# Minibinder mutations at the interface with a RusA endodeoxyribonuclease

The target is the RusA family crossover junction endodeoxyribonuclease from Varibaculum cambriense.

Target sequence: MRWVDTATMLPLSFTVMGDPVSQGSMKVVRGKPIHQKQAQLVFWRHNILQKALVAARAHEVPVPINEPVALEMRFYMHRHEHTTFEEAATRPDLDKLVRAVNDGLAPIKGYKFLREDSRVIAVNASKEYAKTNRVGDPEGPRVEITVYRFKGNRKKRGERNER

Starting binder sequence: QSFKASIEKYDKAFDKFKKIFNKNSKNPAVLKYMEEYIEAEDDGDEEYEKSKEELKKAAKKEKDENVKEFIEAIVDIMDVFQ

Predicted starting complex, target first:
Amino acid sequence: MRWVDTATMLPLSFTVMGDPVSQGSMKVVRGKPIHQKQAQLVFWRHNILQKALVAARAHEVPVPINEPVALEMRFYMHRHEHTTFEEAATRPDLDKLVRAVNDGLAPIKGYKFLREDSRVIAVNASKEYAKTNRVGDPEGPRVEITVYRFKGNRKKRGERNER
Amino acid sequence: QSFKASIEKYDKAFDKFKKIFNKNSKNPAVLKYMEEYIEAEDDGDEEYEKSKEELKKAAKKEKDENVKEFIEAIVDIMDVFQ
């Protein structure tokens, strides 16, 4: 098979409310003014981490997770007035949205949900418009994330089941 | 100190940090300290602790109550990671 089969994995799901923020390529440069988008990204990554840690605790999932995982991400975007397509085929770019989530799950400093973002072996991501632009509404702008872990009885490299 | 209590403490500290920043987001001093925090997130542990101590000193000297409150909110975030 060419794809990870999540049907046999253990899901952990959580939702992060707010307009999804993309990970831009710009770096903070010492001595230059901070861009408002950089601050929004800090807050967005923190919200991702906070929701992930709360979900892990509620389901007794030990963190940081230090085993292979697959991720599912469904982004619900604010609908702007003058869009060309019914689909959310506008900025921000989906790959940059995914990067922000991964960085939020495995930050350099503080608490971690993932030990390293290299533990992510598959990402299934999509971007669509939210049903309403009302922030905080359950159908408003958000990302729905599912983290899939392998079941605990799978073989590790070099191990064999014996009967 | 339980991990659940630590998450709640972190969440409260971050909500305060965000609220104070949003109220003062056009203040050049607030933007400067936000920049310093963002840079500290990429630092090694030793540099991170130095930054936290320098921010504590800056808060003690700060005359603008809004800027002082923001610096203290940053320090609170950094303290939660101990």

Every structure and binding outcome here comes from computation, and none has been measured.

## The helical face and the K109 loop of the target

The first design makes F14W/E41Q in the starting binder, the initial parent sequence, and computed binding stays about the same. W14 lies against target V42, F43 and H46, as F14 does, so the site seems to accept a larger ring. Neutral Q41 gives up the salt bridge to target R45, and binder Y10 loses its hydrogen bond to target H46. Neither mutation is kept.

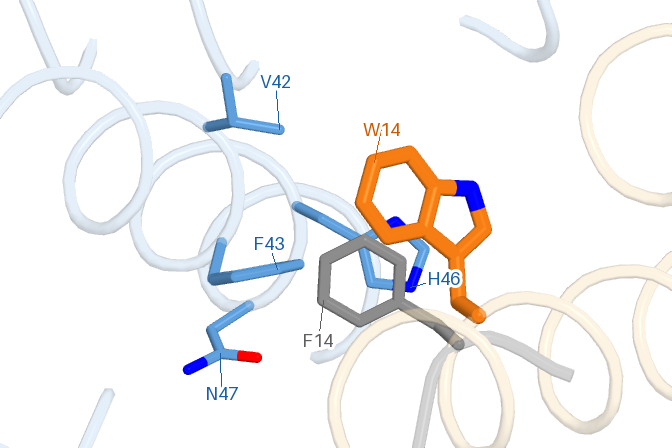
F14W, with the old side chain in gray, the new one in orange, and target V42, F43, H46 and N47 in blue. Each close-up shows one of several predicted models, with close polar atoms joined by dashes; the text goes by what most predictions agree on, which may be fewer bonds.

D43N/F81M is predicted to bind about as well as the parent sequence, which stays in place. N43 loses a backbone hydrogen bond to target K109. Flexible M81 retains the contacts with target K109 and G110, reaches H46 and adds a backbone hydrogen bond with G110, while binder D11 leaves target Q50. These gains and losses may cancel.

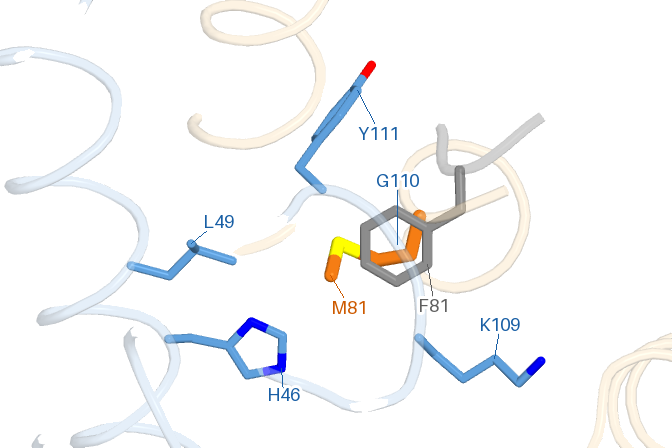
F81M beside target H46, K109, G110 and Y111.

## Binder helices 1 and 2

With I7D/F21T, computed binding goes down sharply. In the parent sequence, I7 rests on target L53, and F21 on target A39 and F43. The variant cannot be placed reliably, so its contacts are unknown. Putting charged or small polar side chains against these hydrophobic patches probably hurts, though the two effects cannot be separated.

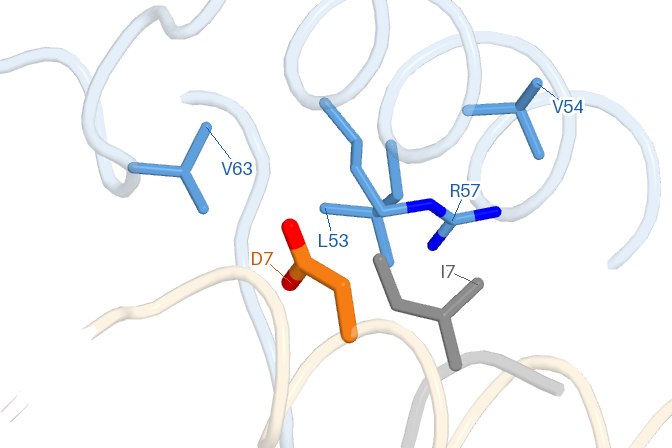
I7D with target L53, V54, R57 and V63.

I38V/Y48V is expected to be a weaker binder. I38 fits against target V28, I34 and V42, whereas the shorter valine only grazes V42. V48 still meets target K109, but binder D43 and D45 lose their hydrogen bond and salt bridge to that lysine. Looser packing at either site could be responsible.

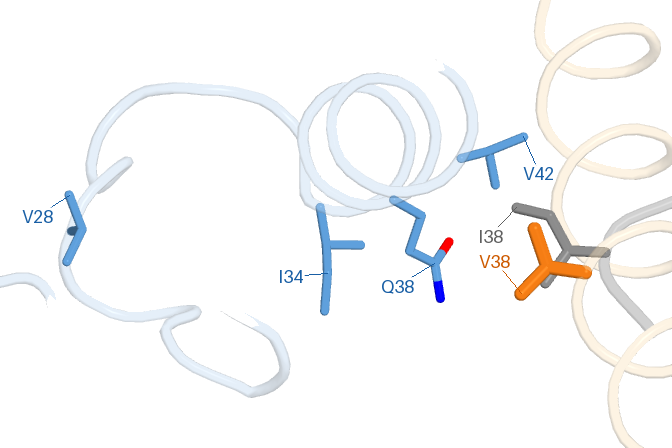
I38V among target V28, I34, Q38 and V42.

The K4R/A40G design is predicted to bind far worse. R4 contacts target R57 as K4 does, and position 40 remains at the fringe of target K109. Only the salt bridge from binder D45 to K109 disappears, which hardly explains so large a drop. Glycine may destabilize binder helix 2.

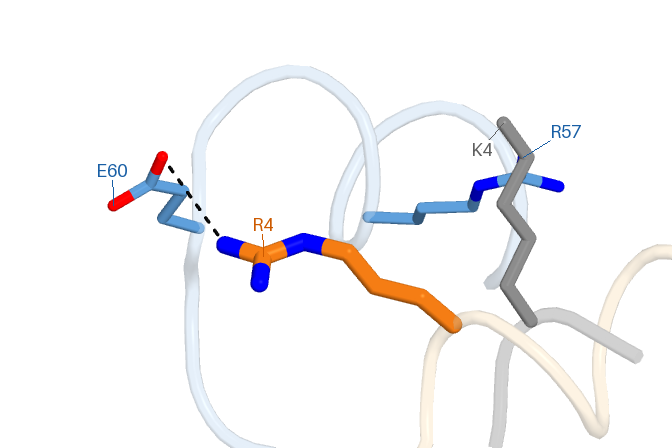
K4R next to target R57 and E60.

For F21V/E41Y, the prediction is much weaker binding, with no dependable model of the complex. Valine removes the ring that covers target A39 and F43, and tyrosine replaces the charge paired with target R45. Since the E41Q design tolerates losing that salt bridge, the missing F21 ring or the bulk of Y41 is a likelier cause.

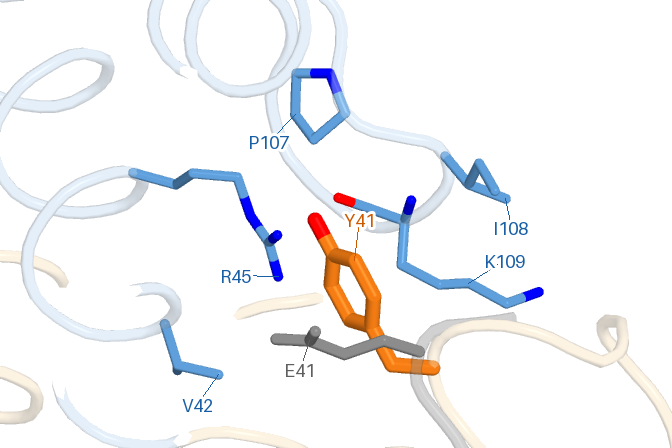
E41Y, overlaid on the parent sequence's pose, with target V42, R45, I108 and K109.

I38L/E41R lowers computed binding by a large margin. Leucine, branched differently from isoleucine, meets target Q38 and V42 but no longer V28 or I34. R41 puts a positive charge close to target R45, where glutamate forms a salt bridge. Both repulsion and altered packing may contribute.

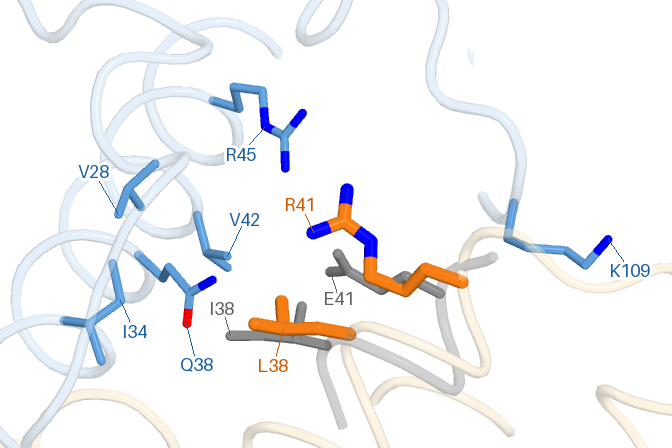
I38L/E41R with target V28, I34, Q38, V42 and R45.

## The binder's termini and target Y111

S2I/S6A is predicted to bind better and becomes the parent sequence. Position 2 has no consistent target contact before or after in this comparison. A6 stays against target Y111 but lacks serine's hydrogen bond to it. The contacts do not explain the gain, although alanine's preference for helices might steady the start of binder helix 1.

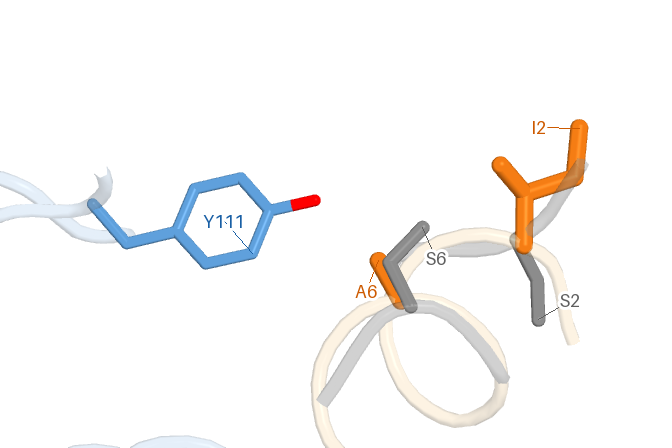
S2I/S6A with target Y111.

Against this new parent sequence, F3Y/F81W is expected to be a weaker binder. Y3 keeps the contact with target V63, adds R57 and hydrogen bonds to the backbone of target L53 and R57. W81 touches target K109 as well as G110. The added contacts leave the decline unexplained, a reminder that extra contact need not improve a prediction.

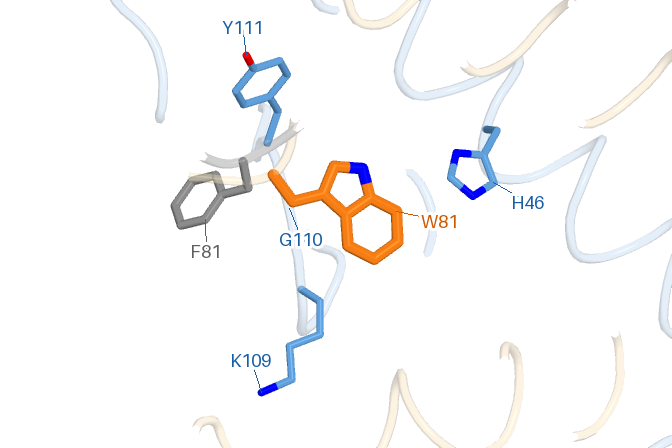
F81W near target H46, K109, G110 and Y111.

## Binder tyrosines near target V42 and H46

Y37N alone sends computed binding far down. Y37 only brushes target V42 in the parent sequence, yet the variant has no trustworthy bound position. So slight a contact cannot readily account for this. The ring may support the binder's own fold, and asparagine is also a poor helix former.

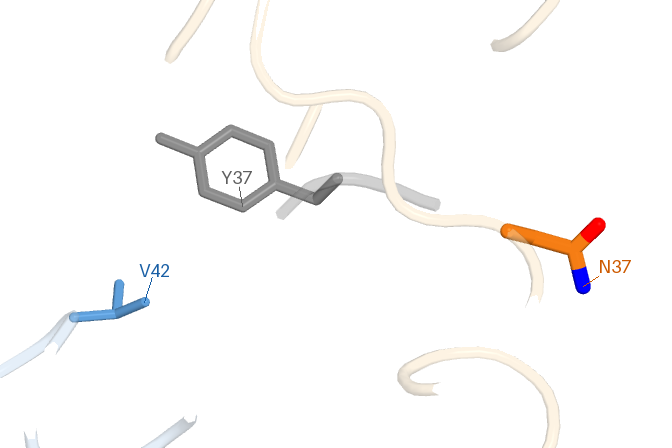
Y37N, superimposed on the parent sequence's pose, beside target V42.

F3Y/Y37S is predicted to bind much worse. Y3 leaves target V63 and only skims R57 and Y111, while S37 has no lasting target contact. Binder Y10 gains a hydrogen bond to the backbone of target H46 but loses its packing with H46 and Y111. Given the Y37N result, removal of the Y37 ring is a plausible cause, though F3Y may contribute.

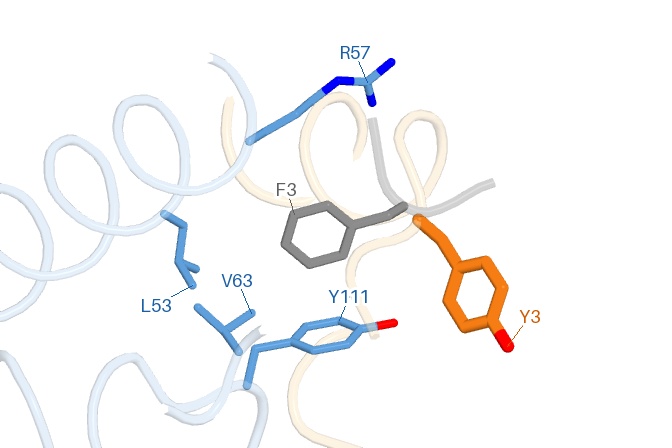
F3Y with target L53, R57, V63 and Y111.

With Y10G, computed binding goes down. Y10 hydrogen bonds to target H46 and nestles among H46, L49, Q50 and Y111, while glycine scarcely reaches H46. Binder V80 also loses target Y111, although binder F81 gains a backbone hydrogen bond with target G110. The mutation probably leaves a gap between the target's helix and loop, and may loosen binder helix 1.

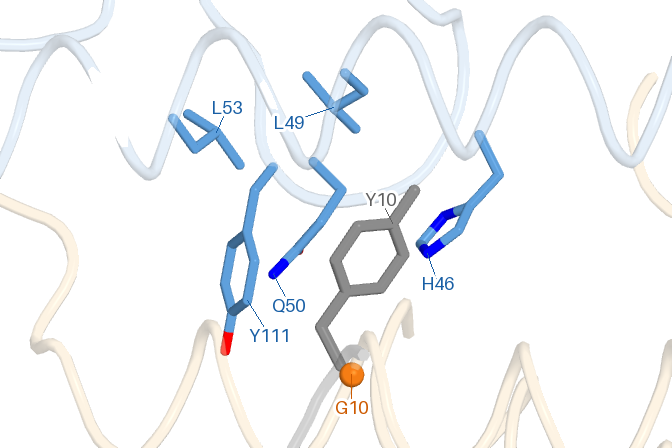
Y10G amid target H46, L49, Q50, L53 and Y111.

## Around target R57 and K109

F3Q/Y48D leaves predicted binding essentially unchanged and is not carried forward. Q3 gives up target V63 and makes only glancing contact with R57, while binder I7 gains target V54. D48 forms a salt bridge with target K109, but binder D43 and D45 lose their bonds to it. The lysine appears mostly to exchange partners.

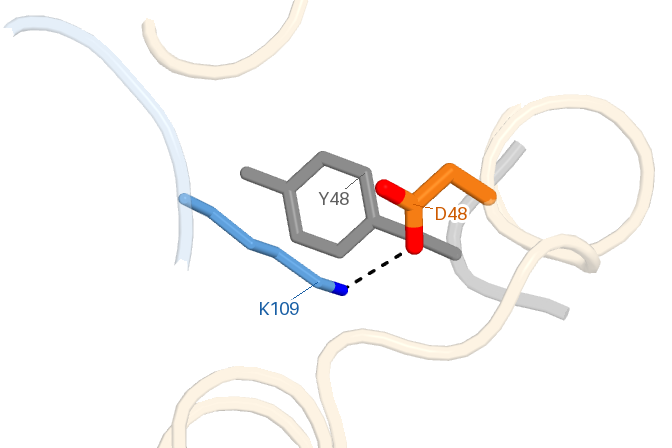
Y48D and target K109.

F3S is expected to be a stronger binder and becomes the parent sequence. Serine drops the contact with target V63 and lies at the edge of R57. Elsewhere, binder I7 gains target V54, binder E41 hydrogen bonds to target H46, and binder A6 leaves target Y111. A small residue here may let helix 1 settle more favorably against the target.

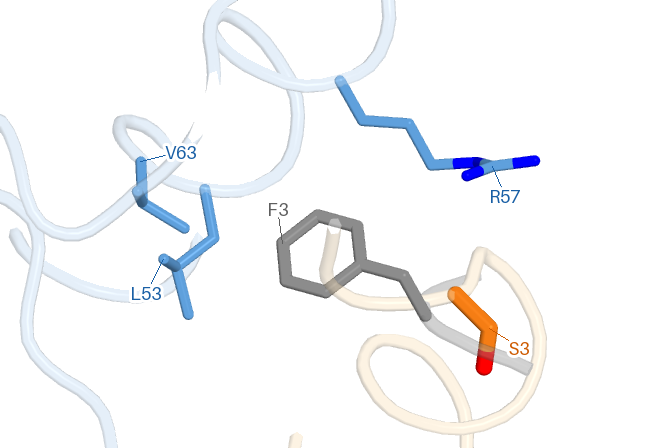
F3S alongside target L53, R57 and V63.

Adding K4D/D45Q makes no clear difference to computed binding, so the parent sequence is retained. D4 keeps the contact with target R57 and adds a salt bridge, while Q45 loses the one with target K109. Binder F14, L31 and E41 also lose interactions with target V42, P33 and H46, respectively. The new charge pair may offset these losses.

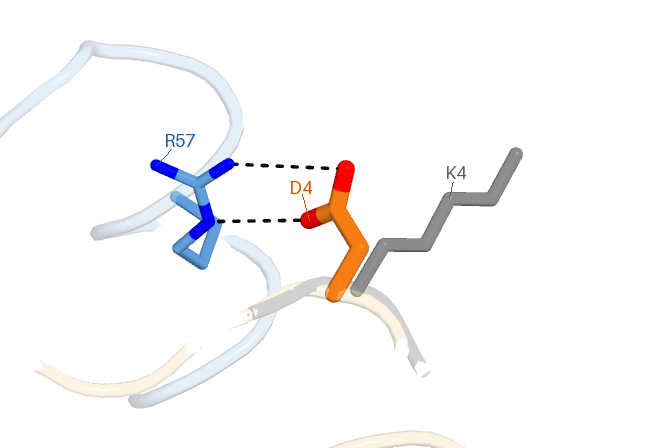
K4D facing target R57.

## The whole interface

The best design carries S2I/F3S/S6A and is predicted to bind far better than the starting binder.

Final binder sequence: QISKAAIEKYDKAFDKFKKIFNKNSKNPAVLKYMEEYIEAEDDGDEEYEKSKEELKKAAKKEKDENVKEFIEAIVDIMDVFQ

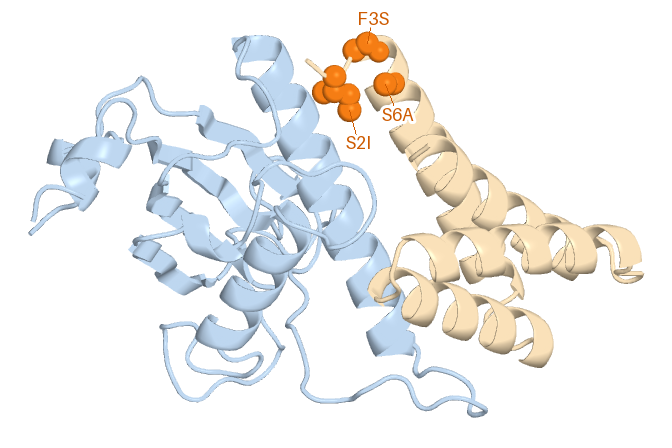
The final complex, with the target in pale blue, the binder in pale orange and the mutated side chains as orange spheres.

The predictions favor hydrophobic side chains along the target's helix: binder I7 against target L53 and V54, binder F14, F17 and F21 around target F43, and binder M34 and I38 against target I34 and V42. Tyrosine is favored at binder position 10, where it spans target H46 and Y111, and at position 37, which hydrogen bonds to target H46 in the final model.

At the binder's N-terminus, the models prefer serine to phenylalanine at position 3, along with the I2/A6 pair. In the final complex, I2 reaches target V63 and Y111. Acidic binder residues E41 and D45 complement target R45 and K109, although designs with glutamine at either position hold their computed binding.

The clearest changes to avoid are Y10G and Y37N, each of which lowers predicted binding alone. Paired mutations argue, less directly, against a charge at binder position 7, a small residue at 21, valine or leucine at 38, glycine within helix 2, and a positive charge facing target R45.